Client: The target is a putative tellurium resistance protein from Gordonia, and the starting binder is an antibody Fv.

Target sequence: MRPGSGTLTDVTVRTFWDSRGSNNDADLDLSAFLLNDAGVVASDSDFVFFNNPVSTNGAVKHSGGAGGIVEETVTITLSHLPSAVTAVAVVATVYNGLGTFADLCDAVFAIEDAQLGPIVNFEINEQRPAASALVYGRIVRDGDRWILDADGTVASDLLAVAKSFGVNV

Starting VH and VL, each numbered sequentially from its own first residue: VH: QVQLQESGPGLVAPSQSLSITCTVSGFSLTPLMMNWVRQPPGKGLEWLGMIWILGYPFYNSALKSRLSISKDNSKSQVFLKMNSLHTDDTARYYCARMDTGSSDYWGQGTTVTVSS VL: DIVLTQSPASLSASVGETVTITCRASGNLILFLAWYQQKQGKSPQLLVYYFIRLMDGVPSRFSGSGSGTQYSLKINSLQPDDFGSYYCQHTYKIDTFGGGTKLEIK

Predicted starting complex, target first:
């Protein structure tokens, strides 16, 4: 056993924001995309979000959006992913037509792992105030392990993100 | 075989409450959201609300004060309650299963008539 | 809450014609719009989800399109079985239906 050698195993992605200073219509939403080797979803069910909250095999679960909460979560049990799934993209968006992450107060995007502890704490309204959608990164297979490839990319909205991951829209 | 069956009171007096039970079979209720929708005679569809996978309800804002939606996963049942009925609440009431964000299976509906 | 305005409210057409039903939204739907068909005396049936994706078993003469606040359902080469009512629905968190379009045989 090697000290310091690690893999992601059970990842929790969270967003939260302070609703007191935010516009009442602004929501910080999470979604996840289960990607194959081509970097696309195999089916529409691999696009996980509030209204499709559990992936087909149950490995990815959206657990936020319960009335008036200022927090959303996506949990990923990496060992339960089918072998055809080689990456999970994690995405934050502002919903309901209010423009950008600047419309949120104290908005945080965080990632933690059951083994490795806290990995990411990102103030999205400060770091990307002009964006409306952020692909924060991908959790990717690296041999027998999973690592975070956090090379954030902005997009115009969730539709643009879904198209880029092969949702046939 | 996916099946949804609504069971309700039929006839209810104004100012009283209605309760409708949706019993499902052929799938597990636990990982799925369920919609409630009504249709007055000769009119369009009206979304009433839904129940999310953890049992938290969401409601049509115009009706929110009179609605209660809940479920019992172990009984494969979803419940709709509406208080303070008016004659305008006369409608066919449907439950529907949500999959991939949309209502892919619907019950046959049950008619509730609100009349003296 | 999102308001959906369908047009036309009713439409008469002959078998073999092409018809288009529109749904205009009070806000950007992103991709979260569905289309339903309801035949007389029957429950609604889902035709289209994510504004453009056909349900399995729906004939390819049906097609959805749109973006932002403007969406359409097109029916090519209308068949006798296509007559009935059509509804759009916003399908994200708080849902709403359009007012419906009744498609009648001419």
């Amino acid at each position: 056993m090697r000290p310091g050698s690690g893999t992601l195993t059970d990842v929790t992605v969270r967003t939260f924001w302070d609703s007191r200073g935010s516009n009442n219509d602004a929501d910080l939403d999470l979604s996840a995309f289960l990607l194959n080797d081509a970097g696309v979803v195999a089916s529409d069910s691999d696009f996980v979000f509030f209204n499709n909250p559990v992936s087909t095999n149950g490995a990815v679960k959206h657990s936020g959006g319960a009335g008036g909460i200022v927090e959303e979560t996506v949990t990923i049990t990496l060992s339960h992913l089918p072998s055809a799934v080689t990456a999970v993209a994690v995405v934050a968006t502002v919903y309901n037509g209010l423009g950008t992450f600047a419309d949120l107060c104290d908005a945080v995007f965080a990632i933690e792992d059951a083994q490795l502890g806290p990995i990411v704490n990102f103030e999205i309204n400060e770091q990307r105030p002009a964006a409306s959608a952020l692909v924060y990164g991908r959790i990717v297979r690296d041999g027998d392990r999973w690592i975070l490839d956090a090379d954030g990319t902005v997009a115009s909205d969730l539709l643009a993100v879904a198209k880029s991951f092969g949702v046939n829209v | 075989q996916v099946q949804l069956q609504e069971s309700g009171p039929g006839l209810v007096a104004p100012s009283q409450s209605l309760s409708i039970t949706c019993t499902v079979s052929g799938f597990s209720l636990t990982p799925l959201m369920m919609n409630w929708v009504r249709q007055p005679p000769g009119k369009g569809l009206e979304w009433l609300g839904m129940i999310w996978i953890l049992g938290y309800p969401f409601y049509n804002s115009a009706l929110k004060s009179r609605l209660s939606i809940s479920k019992d996963n172990s009984k494969s049942q979803v419940f709709l309650k509406m208080n303070s009925l008016h004659t305008d609440d006369t409608a066919r009431y449907y439950c529907a299963r949500m999959d991939t964000g949309s209502s892919d299976y619907w019950g046959q509906g049950t008619t509730v008539t609100v009349s003296s | 809450d999102i308001v959906l305005t369908q047009s036309p409210a009713s439409l008469s057409a002959s078998v073999g014609e092409t018809v288009t039903i529109t749904c205009r939204a009070s806000g950007n739907l992103i991709l979260f719009l569905a289309w339903y068909q309801q035949k007389q005396g029957k429950s609604p049936q889902l035709l289209v989800y994510y504004f453009i994706r056909l349900m399995d078993g729906v004939p390819s003469r049906f097609s959805g399109s749109g973006s932002g606040t403007q969406y359409s359902l097109k029916i090519n080469s209308l068949q006798p079985d296509d007559f009935g009512s059509y509804y759009c629905q916003h399908t994200y968190k708080i849902d709403t239906f359009g007012g419906g379009t009744k498609l009648e045989i001419k």

Consultant: Every structure here is modelled, and every shift in binding is a structure prediction model's own rating of the variant's interface, not a measurement.

Client: The first variant pairs two VL changes, F51S in CDR-L2 and Y92L in CDR-L3. How does it fare?

Consultant: It is strongly disfavored by the calculation, so the starting design stands. VL F51 packs against target V169. VL Y92 does more: it hydrogen-bonds to target D29 and lies against F49, F50 and Y95. The variant has no reliable predicted pose, so its new contacts can't be read. Leucine is greasy but has no hydroxyl or aromatic ring, which may be part of the problem; the pairing leaves the blame unassigned.

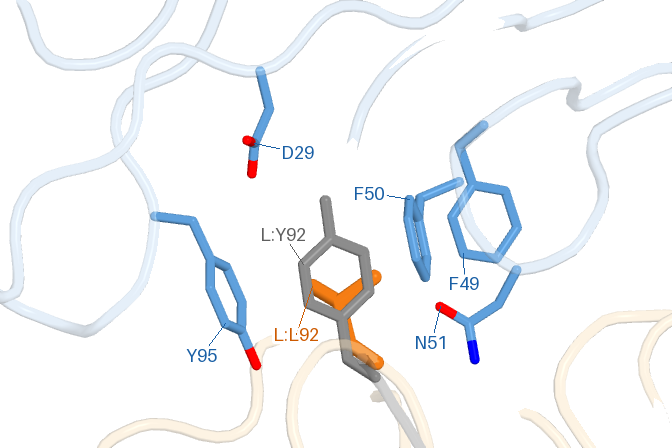
VL Y92L laid onto the earlier design's pose, with the old side chain gray, the new one orange and target residues D29, F49, F50, N51 and Y95 blue. These views use one predicted model apiece and draw its polar contacts as dashes; the description keeps to bonds found in a majority of the models.

Client: Next, two VH changes in CDR-H2: W52F and F58N.

Consultant: The pair is predicted to stabilize the complex, and both changes carry forward. W52 hydrogen-bonds to the backbone of target F50 and packs on F50, P53, H62, S63 and G64. F52 gives up that bond and settles on G64, G65 and A66. F58 packs on F50 and A66; N58 keeps A66 and adds a hydrogen bond to the backbone of G67. A smaller ring and a polar side chain may simply suit this glycine-rich loop better, though the two effects can't be separated.

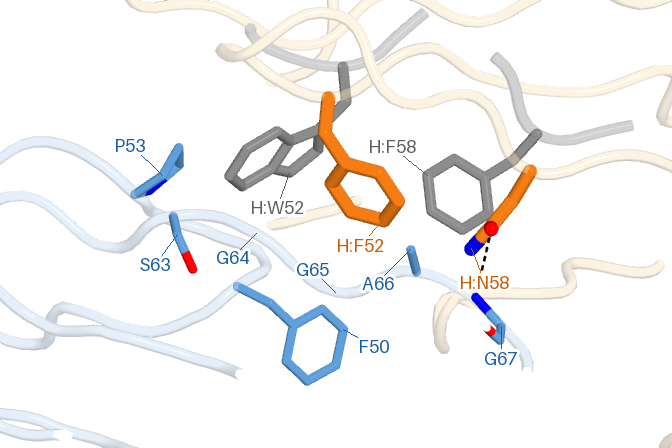
VH W52F and F58N beside target residues F50, P53, S63, G64, G65, A66 and G67.

Client: On that design, what about P31D in CDR-H1 of VH with Y92D in CDR-L3 of VL?

Consultant: This variant is strongly disfavored and is dropped. In the best design so far, VH P31 packs on target V54, while VL Y92 hydrogen-bonds to target D27 and D29 and also touches F50 and Y95. No trustworthy pose emerges for the variant. A plausible reason is charge: D92 would bring a negative side chain toward two target aspartates.

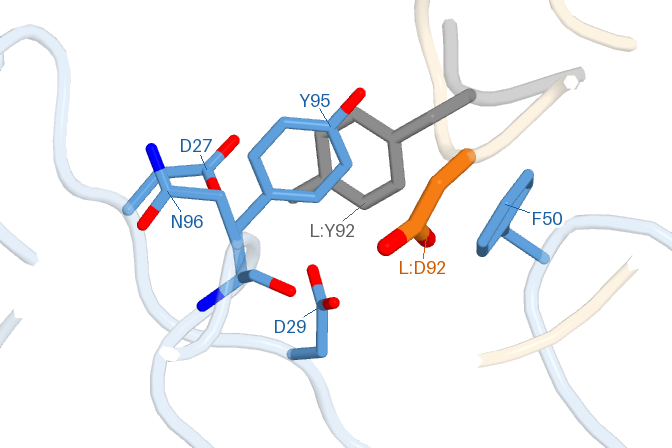
VL Y92D near target residues D27, D29, F50, Y95 and N96.

Client: And M33N in CDR-H1 with T100N in CDR-H3, both in VH?

Consultant: Favored by the calculation, so this becomes the best design so far, with W52F and F58N still in place. M33 packs on target F50, N51 and P53. N33 keeps only P53 but gains a side-chain hydrogen bond to the backbone of F50. At position 100, a backbone-to-backbone hydrogen bond with target N51 disappears, and N100 makes only marginal contact with D44, S45, N51 and N52. The new bond at N33 is the likelier source of the gain, but that is an inference.

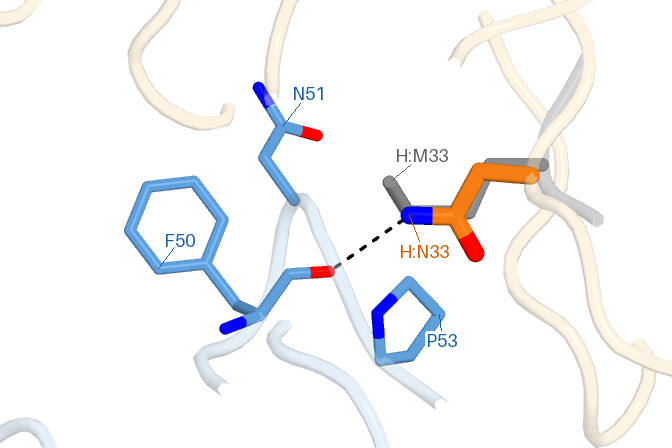
VH M33N near target residues F50, N51 and P53.

Client: Does N33S, combined with L54H in CDR-H2, go any further?

Consultant: No, the calculation disfavors this VH pair, and neither change is kept. S33 has no steady contact with the target, so the bond to F50 and the packing on P53 both go. H54 still packs on target S63, as L54 does, and adds a hydrogen bond to its backbone. Serine is probably too short to do asparagine's work, and whatever H54 adds doesn't make up for it.

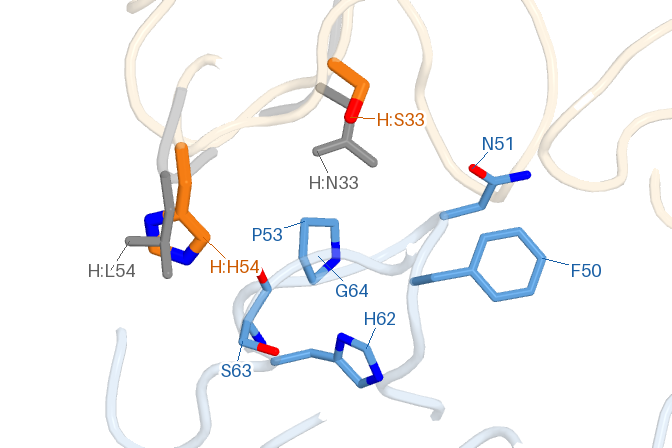
VH N33S and L54H around target residues F50, N51, P53, H62, S63 and G64.

Client: Turning to CDR-L1 of VL: I30L with L31F?

Consultant: Predicted to be roughly neutral, so the best design so far stays unchanged. L30 keeps target Y95, D157 and L159 but loses L158. F31 holds on to L158 and L159 and reaches F47, F49 and V169 as well, while a few contacts elsewhere slip away. These are swaps among greasy side chains on a greasy patch, which may be why so little changes.

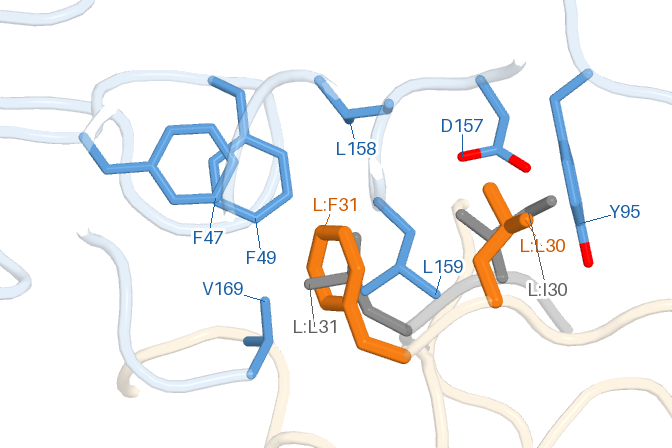
VL I30L and L31F against target residues F47, F49, Y95, D157, L158, L159 and V169.

Client: What if VL takes I52V in CDR-L2 and Y92D in CDR-L3?

Consultant: The pair is predicted to destabilize the complex strongly, and it is rejected. V52 still packs on target V169 and adds N168, so little is visibly lost there. D92 hydrogen-bonds to target Y95, and its backbone bonds to N51, but its contacts with D27, D29 and F50 are gone. Negative charge facing those aspartates is again a reasonable suspect.

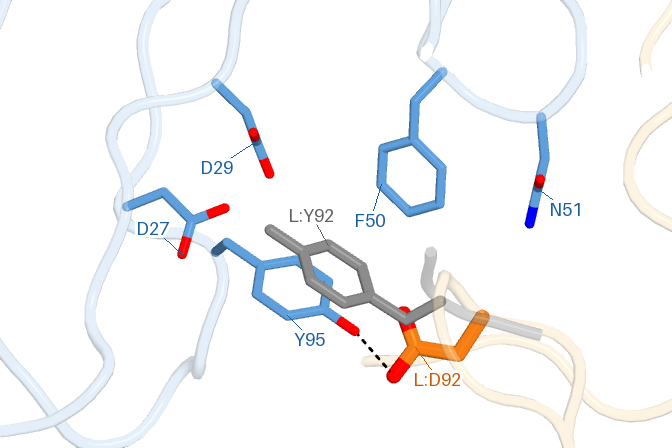
VL Y92D among target residues D27, D29, F50, N51 and Y95.

Client: Then Y92D with L31F, both in VL?

Consultant: Strongly disfavored, and not adopted. The model settles on no dependable pose, so only the old contacts can be described: L31 on target L158 and L159, and Y92 on D27, D29, F50 and Y95. Since L31F is tolerated alongside I30L, suspicion falls on the aspartate, without proof.

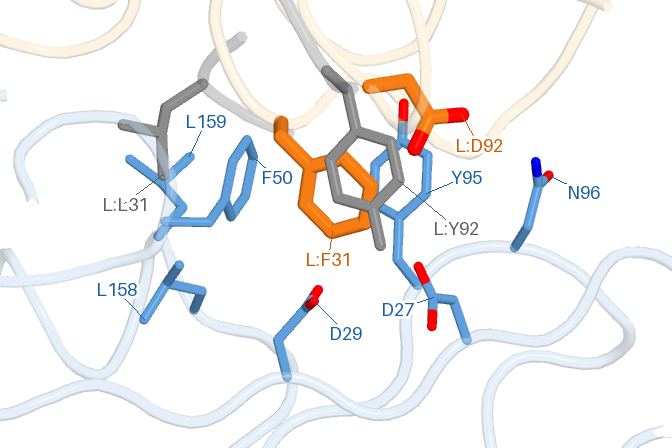
VL Y92D and L31F laid onto the earlier design's pose, with target residues D27, D29, F50, Y95, N96, L158 and L159.

Client: How about L31V in CDR-L1 and Y50N in CDR-L2 of VL?

Consultant: This one is also predicted to be far less stable, so the best design so far holds. V31 keeps target L159 but loses L158. Y50 packs on target D44, F47, F49 and V169, and N50 has no lasting contact with any of them. The neighboring VL Y49 also loses its hydrogen bond to D44. A small polar side chain probably can't fill the space of an aromatic ring, though L31V may contribute.

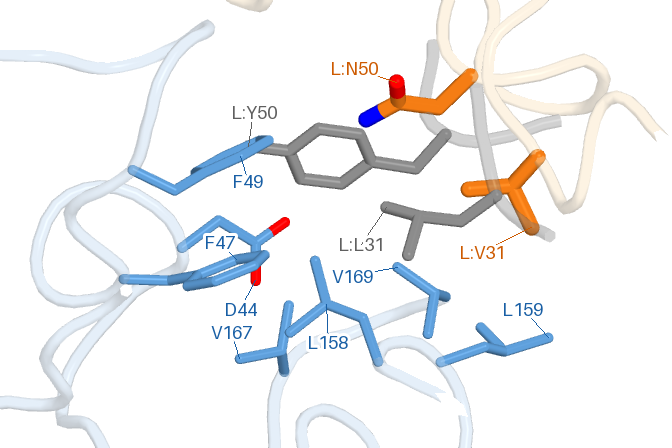
VL Y50N and L31V near target residues D44, F47, F49, L158, L159, V167 and V169.

Client: And N33Q in VH with R53Q in CDR-L2 of VL?

Consultant: Strongly disfavored; both are discarded. Q33 retains the hydrogen bond to the backbone of target F50 and the packing on P53, so the contacts there explain nothing. R53 forms a salt bridge with target D44 and packs on N168 and V169. Uncharged Q53 can't form that bridge, which may matter most, even though it gains a hydrogen bond to the backbone of N168.

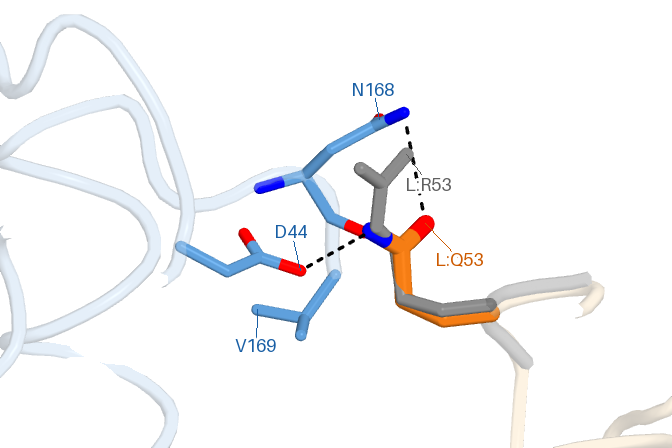
VL R53Q near target residues D44, N168 and V169.

Client: Next is M98E in CDR-H3 of VH, with L31E in CDR-L1 of VL.

Consultant: The variant is predicted to destabilize the complex severely, and it goes no further. M98 only grazes target N51, whereas L31 packs on L158 and L159. The predicted pose is too uncertain to show what either glutamate does. Placing a charge against two leucines is a likely cost.

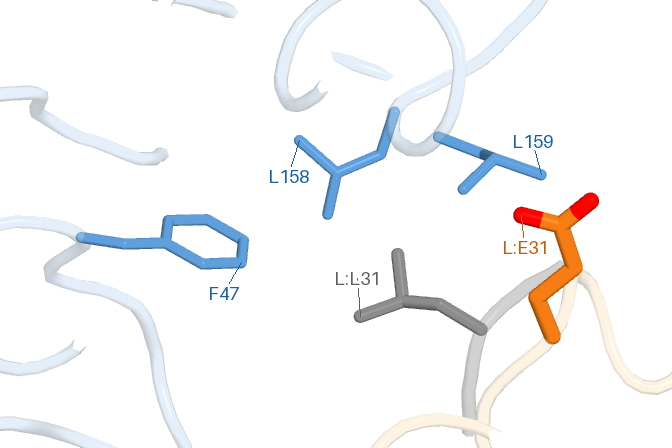
VL L31E laid onto the earlier design's pose, beside target residues F47, L158 and L159.

Client: What of L54N in VH with K93F in CDR-L3 of VL?

Consultant: The calculation disfavors it by a wide margin, and the best design so far remains. N54 has only faint contact with target S63 and G64. K93 forms salt bridges with target D27, D29 and E72 and packs on F50 and G65; F93 keeps F50 alone. Losing a positive charge amid three acids is the probable main cost.

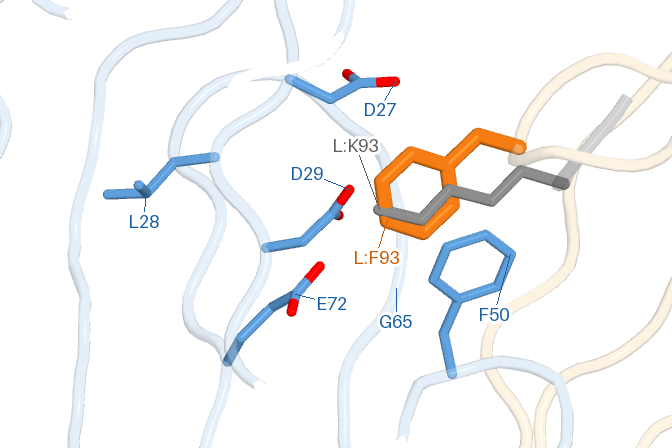
VL K93F near target residues D27, L28, D29, F50, G65 and E72.

Client: F32G in CDR-L1 with Y92D, both in VL?

Consultant: Strongly disfavored, so neither is retained. F32 packs on target F49, F50 and Y95, next to the contacts of Y92. The variant's pose is unreliable. Glycine has no side chain to pack with, so this pair probably strips aromatic cover from one shared patch.

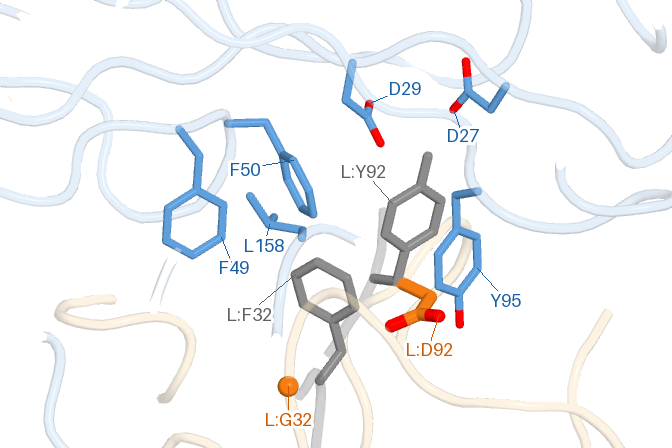
VL Y92D and F32G laid onto the earlier design's pose, with target residues D27, D29, F49, F50, Y95 and L158.

Client: Y50K with K93W, again both in VL?

Consultant: That is expected to weaken the complex greatly, and it is set aside. K50 would place a positive charge near target D44 but give up the tyrosine ring; W93 is bulky and aromatic but can't form K93's salt bridges. With no dependable pose, the lost charge at 93 is the simplest explanation, not an established one.

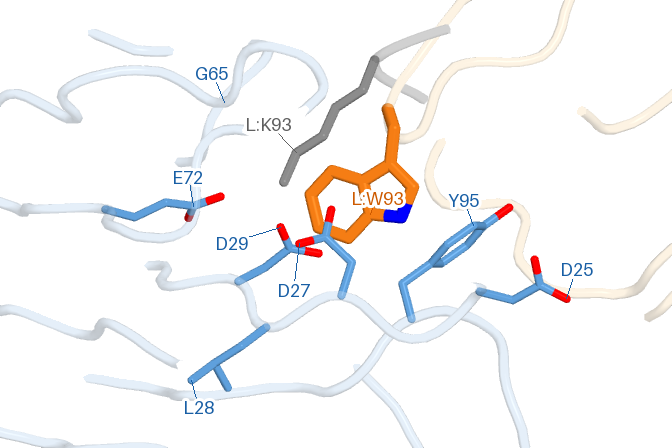
VL K93W laid onto the earlier design's pose, near target residues D25, D27, L28, D29, G65, E72 and Y95.

Client: And F52Q in VH with Y92D in VL?

Consultant: Strongly disfavored, and not carried forward. F52 packs on target F50, G64, G65 and A66, and Y92 sits by D27 and D29. The variant yields no pose worth reading. Both changes remove an aromatic ring, and one adds negative charge near acids; either could be responsible.

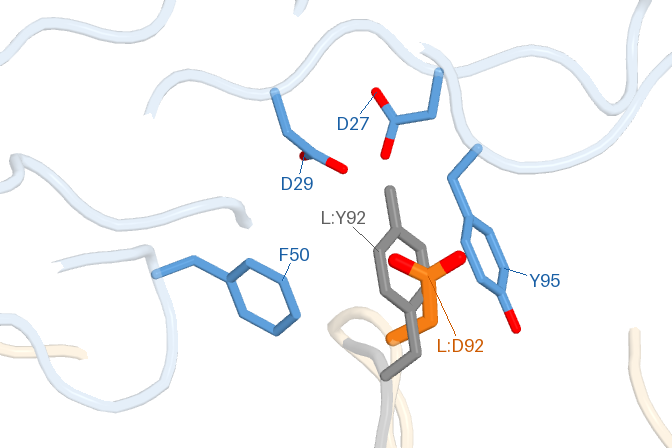
VL Y92D laid onto the earlier design's pose, with target residues D27, D29, F50 and Y95.

Client: So which design is best overall?

Consultant: The one carrying W52F, F58N, M33N and T100N, all in VH, with VL unchanged. It is predicted to bind far better than the starting design.

Final VH and VL: VH: QVQLQESGPGLVAPSQSLSITCTVSGFSLTPLNMNWVRQPPGKGLEWLGMIFILGYPNYNSALKSRLSISKDNSKSQVFLKMNSLHTDDTARYYCARMDNGSSDYWGQGTTVTVSS VL: DIVLTQSPASLSASVGETVTITCRASGNLILFLAWYQQKQGKSPQLLVYYFIRLMDGVPSRFSGSGSGTQYSLKINSLQPDDFGSYYCQHTYKIDTFGGGTKLEIK

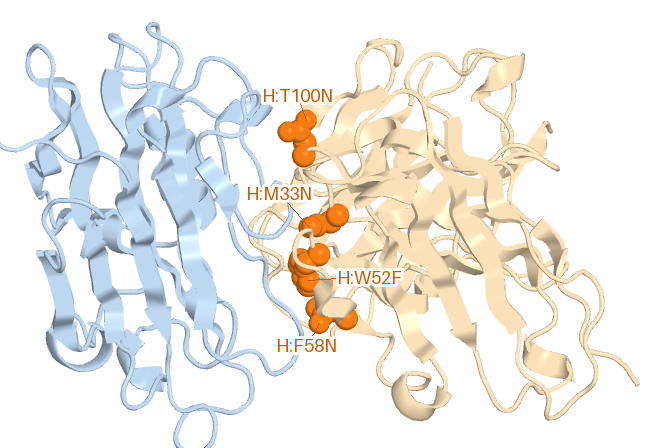
The whole final complex, with the target pale blue, the binder pale orange and the side chains that differ from the start shown as orange spheres.

Client: What does this target want from a binder?

Consultant: The predictions favor a VL that answers the target's acids. K93 faces D27, D29 and E72, and R53 faces D44; every variant that removes either positive charge is strongly disfavored. Y92 should stay a tyrosine, since leucine and aspartate both fare badly there, and Y50 likewise, since asparagine and lysine do. F32 looks worth keeping, on thinner evidence. Position 31 wants a greasy side chain against L158 and L159: phenylalanine is tolerated in one pair, while glutamate appears in a strongly disfavored one.

In VH, the predictions favor phenylalanine at 52 and asparagine at 58 beside the glycine-rich loop, and asparagine at 33, where serine loses contact and glutamine gains nothing visible. What to avoid is negative charge near D27 and D29, neutral replacements for K93 or R53, and small or polar replacements for the aromatic side chains of VL. Because the changes always come in pairs, each of these lessons is a strong hint rather than an isolated effect.